# Residue replacements in a nanobody modelled against an ArnR1-like winged helix-turn-helix protein

The starting design is a nanobody (VHH) whose three CDRs and framework all touch the target, an ArnR1-like winged helix-turn-helix domain-containing protein from Bacillales. All structures and binding outcomes here come from computation, not experiment.

Target sequence: MRFIYSILREINEKSLPTAKDYGYKQREFENLIFTLEKEGYVERVLRIDTFFSLKPARLTQKGHELLESLRYFDESYPGKKGLINWLKVEKEESSYAEDIEDY

Starting nanobody: QVQLVESGGGLVQPGGSLRLSCVDSRSLSYVLKMNWYRQAPGKERELVAALAHSGATDYADSVKGRFTISRDNAKNTVYLQMRDLKPEDTAVYYCNLERAFPSLGNPWGQGTQVTVSS

The two are predicted to dock like this:
Amino acid sequence: MRFIYSILREINEKSLPTAKDYGYKQREFENLIFTLEKEGYVERVLRIDTFFSLKPARLTQKGHELLESLRYFDESYPGKKGLINWLKVEKEESSYAEDIEDY
Amino acid sequence: QVQLVESGGGLVQPGGSLRLSCVDSRSLSYVLKMNWYRQAPGKERELVAALAHSGATDYADSVKGRFTISRDNAKNTVYLQMRDLKPEDTAVYYCNLERAFPSLGNPWGQGTQVTVSS
Repeated sequence: MRFIYSILREINEKSLPTAKDYGYKQREFENLIFTLEKEGYVERVLRIDTFFSLKPARLTQKGHELLESLRYFDESYPGKKGLINWLKVEKEESSYAEDIEDY
Repeated sequence: QVQLVESGGGLVQPGGSLRLSCVDSRSLSYVLKMNWYRQAPGKERELVAALAHSGATDYADSVKGRFTISRDNAKNTVYLQMRDLKPEDTAVYYCNLERAFPSLGNPWGQGTQVTVSS
């Protein structure tokens, strides 16, 4: 969810996020963006032959609603330079509190 | 092609415990809500437990205080810890993941049988 929150936030702020900001390969990044557009969260992604740009992109109403539901990430959000490490934290998340009663 | 595999079911005596596992070939990073359902013979499938990505949980009244849903993102695994099992908990248990990208598929797995009997 951290990637989705970040990309919706950065598109909404017109800050032109890149694959490098997330440590992704360009194709992986573009595929994720196209998936967000297909699901109706983002619109106006520029795609002409091999060119890709988020410059004209914006959130749909559905995209705004998803971003608002993810605002619990606001307090931990590091900005673009910290995103690679911030995304790694999500992979290590687990819910240990529910397991304590087994002991 | 998305593959969901539930495991950890079996035959257990009343008062016993089991931990069910749900493994998905895809990352949990794009999952909005993780659900466990159950279906007893001749009954409709019912929601048992849910875990939102935010950490919020919801349980059916019949299992509150006995069942715990959890996740391990490093293993792409969702768990259902079941304690104080009762004969009425006998069912096939199904995991279902509600993804941010539903056009990519939200399939049901085969389920895992839980049987509570003396």

Numbering is sequential along each chain and follows no antibody scheme. CDR3 lies against the target's Ile4, Thr35, Leu36, Glu39 and Tyr41. CDR1 meets target Met1 and Ile4, CDR2 sits at target Tyr72, and the framework forms backbone hydrogen bonds with the target loop at Glu93 and Ser95.

Each design is made from, and compared with, the best so far, called the baseline. Replacements are always in the binder.

## 1. Ser103→Met and Leu104→Arg

In CDR3, Ser103 hydrogen-bonds to target Glu39 through both backbone and side chain, while Leu104 grazes target Thr35 and Glu39. Together, Ser103→Met and Leu104→Arg are predicted to worsen binding. No reliable pose emerges. Losing the serine hydroxyl may matter, but the two effects cannot be separated.

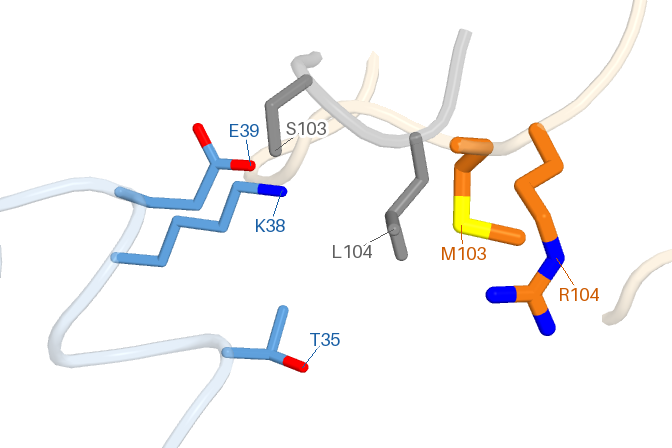
Ser103→Met and Leu104→Arg laid onto the baseline pose near target Thr35, Lys38 and Glu39, with old side chains gray, new ones orange and target residues blue. In every panel, a dashed line is a polar contact in that particular model; the text follows the consensus of the predictions, so the two can differ.

## 2. Ser54→Asn and Ala100→Leu

Ser54 in CDR2 rests on target Tyr72, and the backbone of Ala100 in CDR3 hydrogen-bonds to target Tyr41. Against the target, Ser54→Asn with Ala100→Leu makes for a better predicted binder, which becomes the baseline.

Asn54 stays on Tyr72, while Leu100 packs against target Ile4, Tyr41 and Leu66. Binder Leu32 loses its packing on target Met1, and binder Phe101 on target Ile4. Leucine plausibly fills a hydrophobic patch that alanine cannot reach, although neither replacement is tested alone.

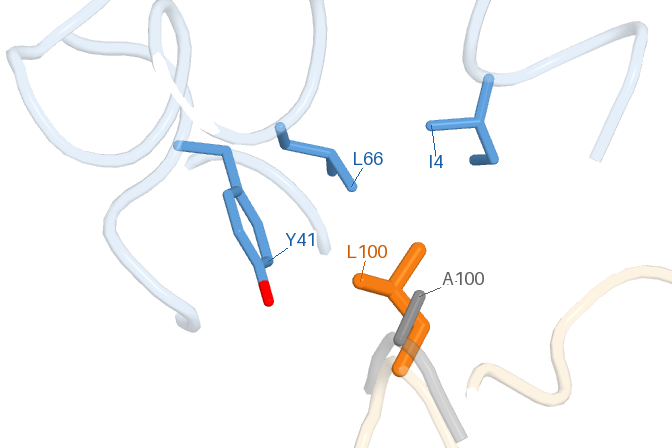
Ala100→Leu beside target Ile4, Tyr41 and Leu66.

## 3. His53→Val

His53 in CDR2 contacts target Met1, Leu70 and Tyr72, hydrogen-bonding to the tyrosine through backbone and side chain. Following His53→Val, the binder is expected to bind far less tightly. Its placement becomes uncertain. Valine probably fails to reproduce the imidazole's combination of flat packing surface and hydrogen bonding.

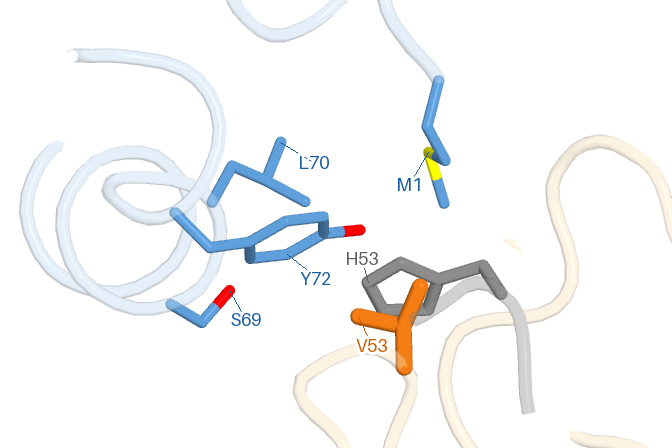
His53→Val near target Met1, Ser69, Leu70 and Tyr72.

## 4. Pro102→Lys

Pro102 in CDR3 only brushes target Glu39. Pro102→Lys within this loop favors binding in the prediction, and the design becomes the baseline.

Lys102 lies against Glu39 and hydrogen-bonds to it through the backbone. Binder Ser103 loses its side-chain bond to Glu39, and binder Tyr30 its contact with target Leu32. The gain may come from the backbone NH that proline lacks, rather than from lysine's charge.

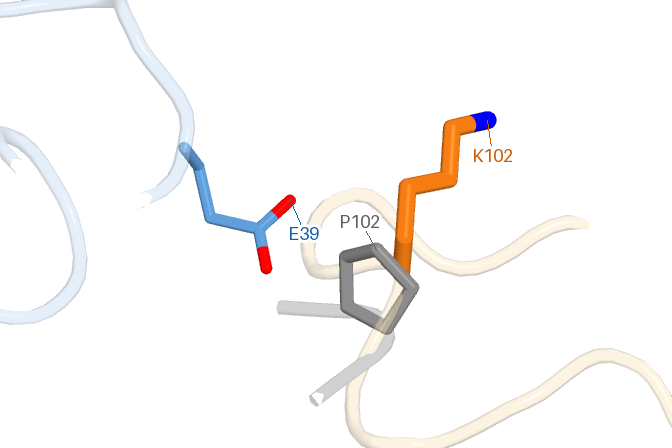
Pro102→Lys beside target Glu39.

## 5. Ser27→Val and Leu32→Met

Here Ser27→Val and Leu32→Met are examined, both in CDR1. Ser27 skims target Ser94 and Tyr96, and binder Leu32 skims target Met1 and Leu66. Predicted binding is essentially unaffected, so the baseline stands. Val27 makes no lasting contact, and Met32 touches the same residues as lightly as leucine does, which may explain the lack of effect.

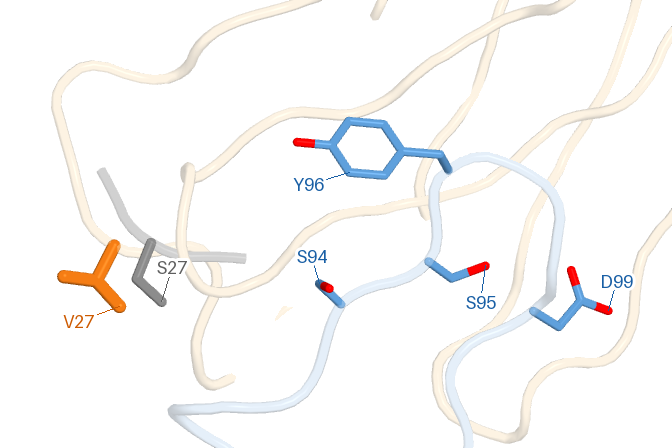
Ser27→Val near target Ser94, Ser95 and Tyr96.

## 6. Ser29→Asp

Consider Ser29→Asp, at a CDR1 position with no stable target contact in the baseline. It tends to leave predicted binding alone. The pose shifts, Asp29 forms a salt bridge with target Lys91, and binder Tyr30 regains target Leu32. The ion pair may barely repay the cost of stripping water from both charges.

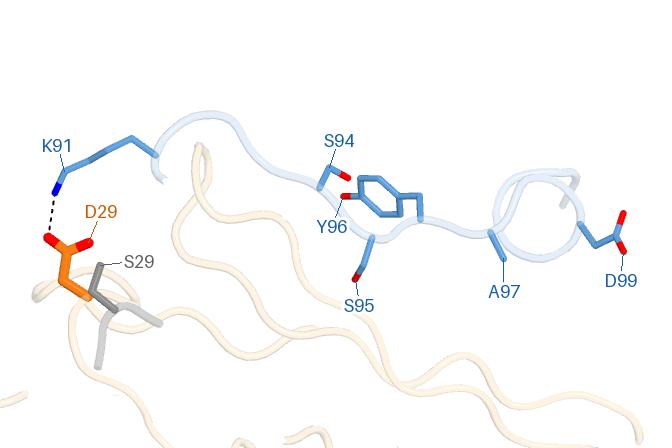
Ser29→Asp near target Lys91, Ser94, Ser95 and Tyr96.

## 7. Ser27→Asn and Phe101→Val

Ser27 lightly touches target Ser94 and Tyr96, while Phe101 in CDR3 packs against target Thr35, Leu36 and Glu39. Ser27→Asn with Phe101→Val makes for a worse predicted binder.

In a shifted pose, Val101 retains only Thr35, and binder Leu100 loses target Leu66. New hydrogen bonds join Asn27 to target Ser95 and binder His53 to target Ser69. The reduced CDR3 packing likely outweighs them, though the pairing leaves this unproven.

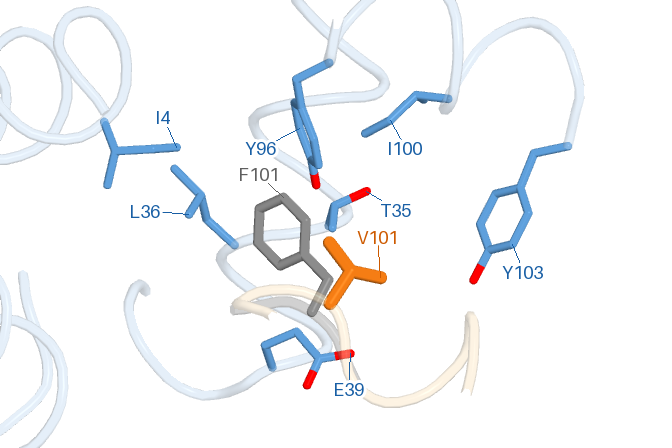
Phe101→Val near target Ile4, Thr35, Leu36 and Glu39.

## 8. Asn54→Leu

Asn54 in CDR2 lies against target Tyr72. Following Asn54→Leu, the binder is expected to bind far less tightly.

Leu54 still contacts Tyr72, but the pose moves and binder His53 loses its backbone hydrogen bond to that residue. Packing gained by binder Tyr30, Leu32 and Thr57, on target Leu32, Met1 and Ala97 respectively, does not compensate. A small polar residue such as serine or asparagine may better preserve the loop's geometry.

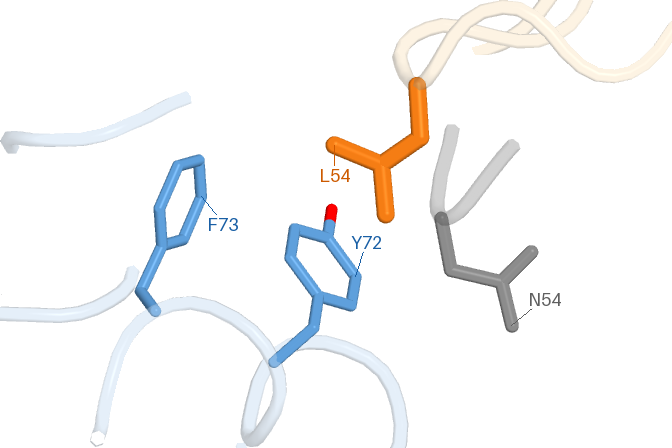
Asn54→Leu beside target Tyr72 and Phe73.

## 9. Ser29→Lys

Ser29 has no persistent partner on the target. Ser29→Lys within CDR1 has a neutral influence on modelled binding. The binder shifts, Lys29 forms a backbone-to-backbone hydrogen bond with target Met1, and binder Tyr30 reaches target Leu32. With either charge tolerated, this side chain appears to matter little.

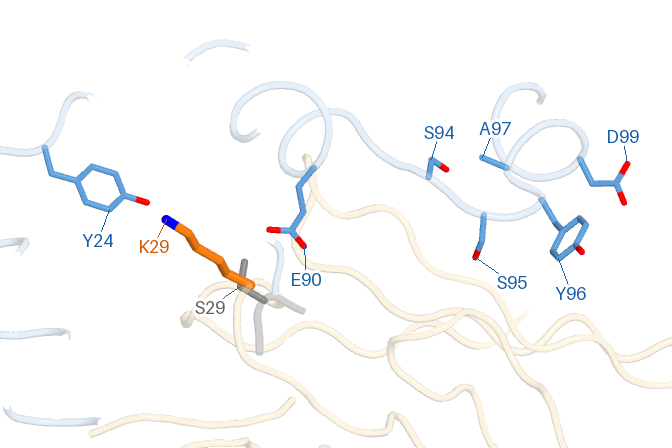
Ser29→Lys near target Glu90, Ser94, Ser95 and Tyr96.

## 10. Arg99→Thr and Phe101→Met

Here Arg99→Thr and Phe101→Met are examined, both in CDR3. Arg99 has no regular target contact, whereas Phe101 covers target Thr35, Leu36 and Glu39. Predicted binding is diminished.

Thr99 also stays clear of the target, and Met101 keeps only Thr35. The altered pose brings binder Tyr30 onto target Leu32 and binder Asp72 onto target Ser94. Flexible methionine may be a poor substitute for a broad ring, although Thr99 could contribute.

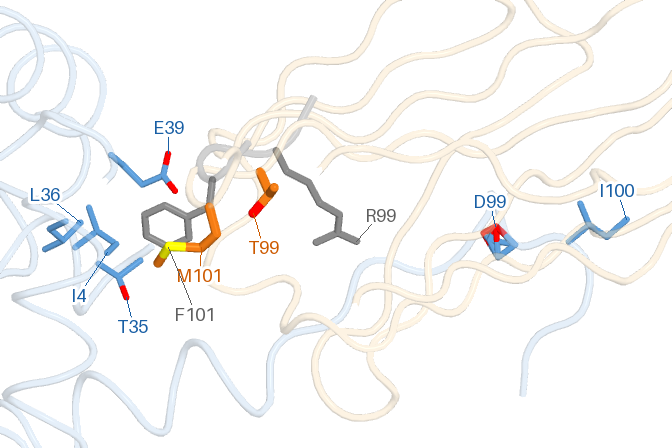
Phe101→Met and Arg99→Thr near target Ile4, Thr35, Leu36 and Glu39.

## 11. Tyr30→Ser and His53→Ile

Tyr30 in CDR1 rests on target Ile4, while His53 contacts target Ser69, Leu70 and Tyr72 and hydrogen-bonds to the last. Together, Tyr30→Ser and His53→Ile are predicted to worsen binding greatly. The complex cannot be placed with confidence. Losing histidine may suffice, as design 3 suggests, so the cost of removing the tyrosine is unknown.

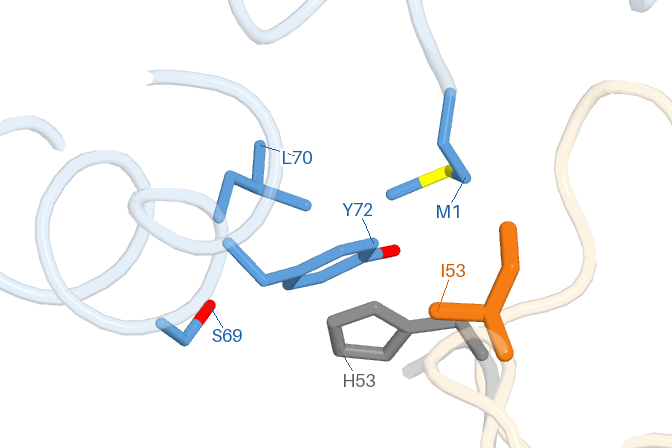
His53→Ile laid onto the baseline pose near target Met1, Ser69, Leu70 and Tyr72.

## 12. Tyr30→Phe and Lys102→Pro

Tyr30 contacts target Ile4, and Lys102 lies along target Glu39, hydrogen-bonding through its backbone. Tyr30→Phe with Lys102→Pro makes for a worse predicted binder.

After a shift in pose, Phe30 reaches target Ile4 and Leu32. Pro102 scarcely meets Glu39, although binder Ser103 recovers its side-chain bond there. Because this reverses design 4, the missing backbone NH is the likelier cause.

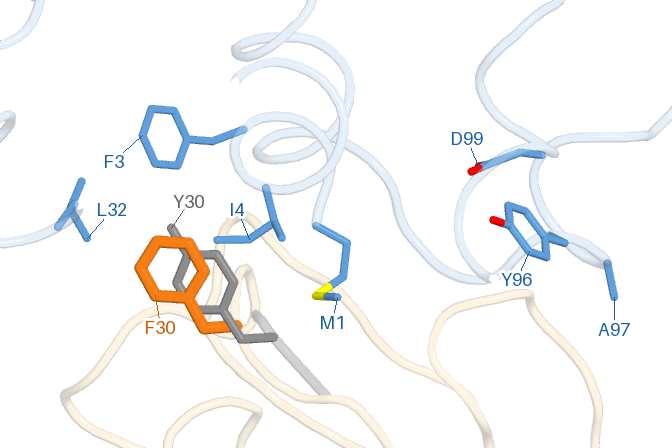
Tyr30→Phe near target Met1, Phe3, Ile4 and Leu32.

## 13. Ser27→Ala

Ser27 sits at the fringe of target Ser94 and Tyr96. Following Ser27→Ala, the binder is expected to bind about as tightly as the baseline. Ala27 holds no contact, and the pose moves, with binder Tyr30 meeting target Leu32. The serine hydroxyl seems dispensable.

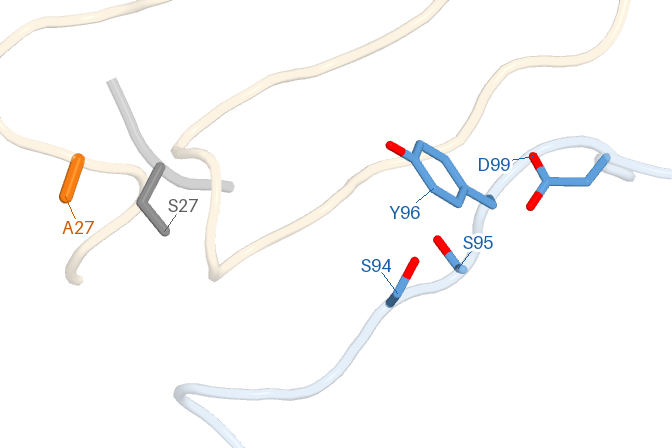
Ser27→Ala near target Ser94, Ser95 and Tyr96.

## 14. Ser27→Arg and Arg99→Tyr

Ser27 grazes target Ser94 and Tyr96, and Arg99 has no settled contact. Ser27→Arg and Arg99→Tyr together have a neutral influence on predicted binding. In a changed pose, Arg27 approaches the like charge of target Lys91, Tyr99 remains unengaged, and binder Asn73 stops packing against target Glu93. Water may screen the repulsion.

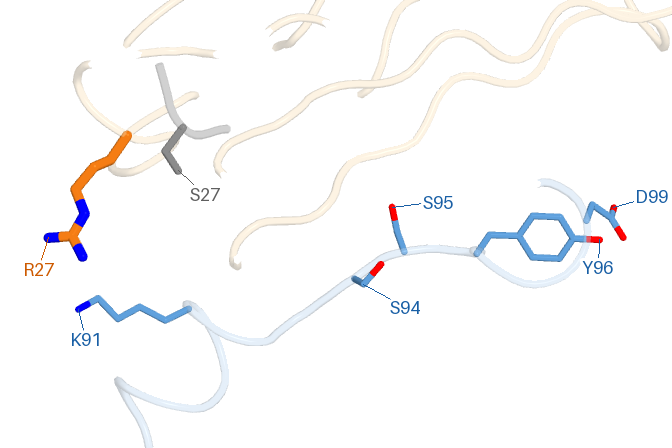
Ser27→Arg near target Lys91, Ser94, Ser95 and Tyr96.

## 15. Phe101→Thr

Here Phe101→Thr is examined, replacing the ring that lies across target Thr35, Leu36 and Glu39. Predicted binding is sharply diminished.

Thr101 contacts Thr35 and Glu39 but not Leu36, and binder Leu100 loses target Leu66 as the pose shifts. Valine, methionine and threonine all miss Leu36, suggesting that the aromatic ring is needed to reach it.

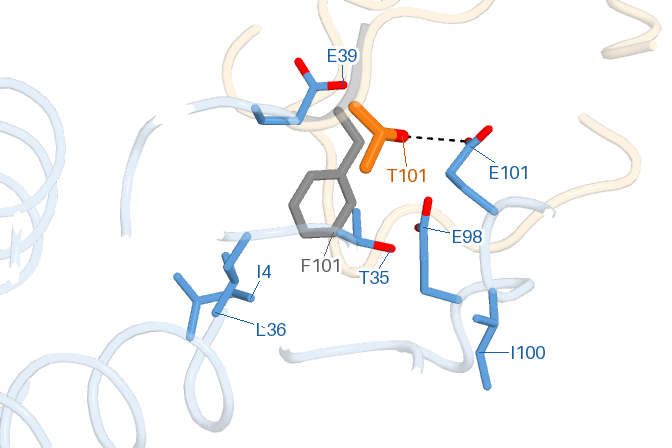
Phe101→Thr near target Ile4, Thr35, Leu36 and Glu39.

## 16. Leu28→Val and Ser29→Thr

Consider Leu28→Val and Ser29→Thr, at CDR1 positions that lack lasting target contacts. The pair tends to leave modelled binding alone. Neither new residue engages the target, which probably explains the tolerance, and binder Asn73 loses its packing against target Glu93 without evident cost.

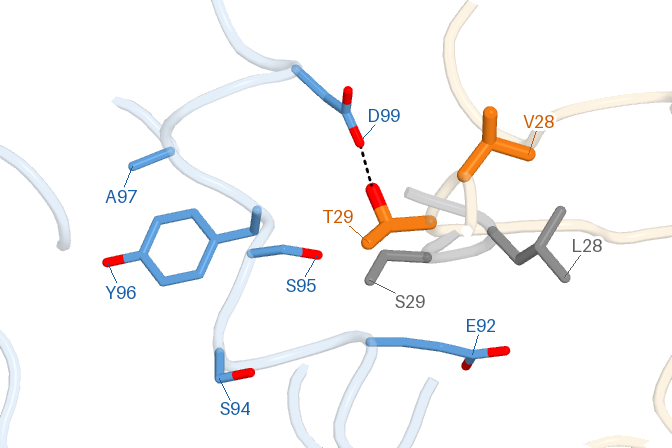
Ser29→Thr and Leu28→Val near target Glu92, Ser94, Ser95 and Tyr96.

## 17. Ser27→Val and Leu104→Phe

Ser27 brushes target Ser94 and Tyr96, while Leu104 in CDR3 now has no consistent contact. Ser27→Val with Leu104→Phe makes for an essentially unchanged predicted binder. The pose shifts, binder Tyr30 gains target Met1, and binder Asn73 no longer packs against target Glu93. Neither new side chain finds a partner, so added hydrophobic surface probably goes unused.

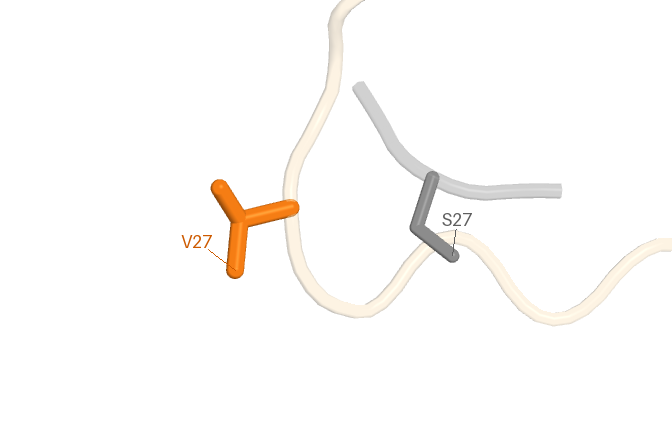
Ser27→Val with the baseline binder laid onto the new pose, where no target residue is close enough to draw.

## 18. Leu32→Trp

Binder Leu32 in CDR1 makes only glancing contact with target Met1 and Leu66. Following Leu32→Trp, the binder is expected to bind more tightly, and this design becomes the baseline.

Trp32 packs against both residues. As the pose adjusts, binder Tyr30 gains target Leu32, binder Leu100 gains target Met1, and binder Phe101 regains target Ile4. The large indole likely spans a gap that leucine and methionine leave open.

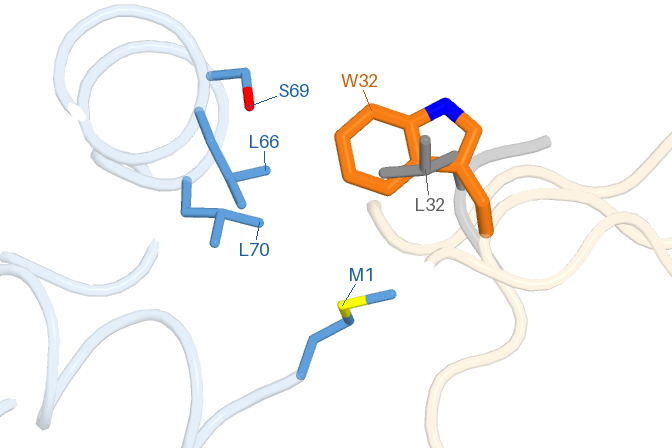
Leu32→Trp beside target Met1, Leu66, Ser69 and Leu70.

## The best design

Design 18 is the best overall, carrying Leu32→Trp, Ser54→Asn, Ala100→Leu and Pro102→Lys. Its predicted binding is far better than that of the starting design, with moderate confidence in the modelled interface.

Final nanobody: QVQLVESGGGLVQPGGSLRLSCVDSRSLSYVWKMNWYRQAPGKERELVAALAHNGATDYADSVKGRFTISRDNAKNTVYLQMRDLKPEDTAVYYCNLERLFKSLGNPWGQGTQVTVSS

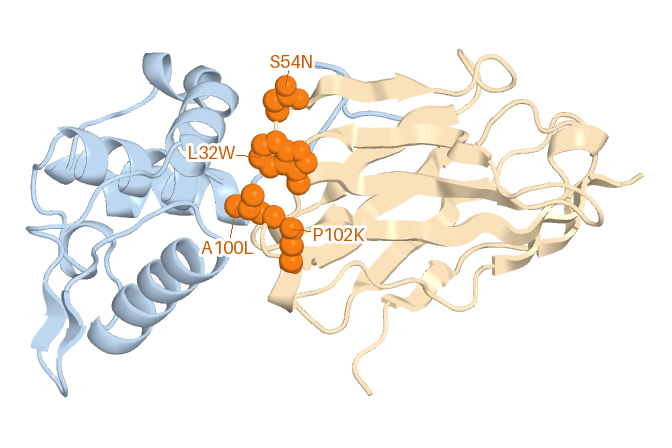
The final complex, with the target pale blue, the binder pale orange and side chains that differ from the start as orange spheres.

## What the target wants from a binder

The predictions favor broad coverage of the hydrophobic surface formed by target Met1, Ile4, Leu32, Leu36, Tyr41 and Leu66. The binder supplies this with large aromatic rings at 32 and 101, supported by Leu100 and Tyr30, whose separate contributions are untested.

At target Tyr72, they favor histidine at binder position 53 and a small polar neighbor at 54. At target Glu39, they favor backbone hydrogen bonds from binder 102 and 103. Lysine serves at 102, although it ends up near the like-charged target Lys62. Framework Arg71 through Ala74 also grip target Glu90 to Ser95, largely through backbone bonds, but are never varied.

The predictions disfavor branched aliphatic residues at binder 53 or 54, loss of the ring at 101, proline at 102, and Met103 combined with Arg104. Replacements at binder 27, 28, 29, 99 and 104 bring no computed gain, even when they add a salt bridge or hydrogen bond.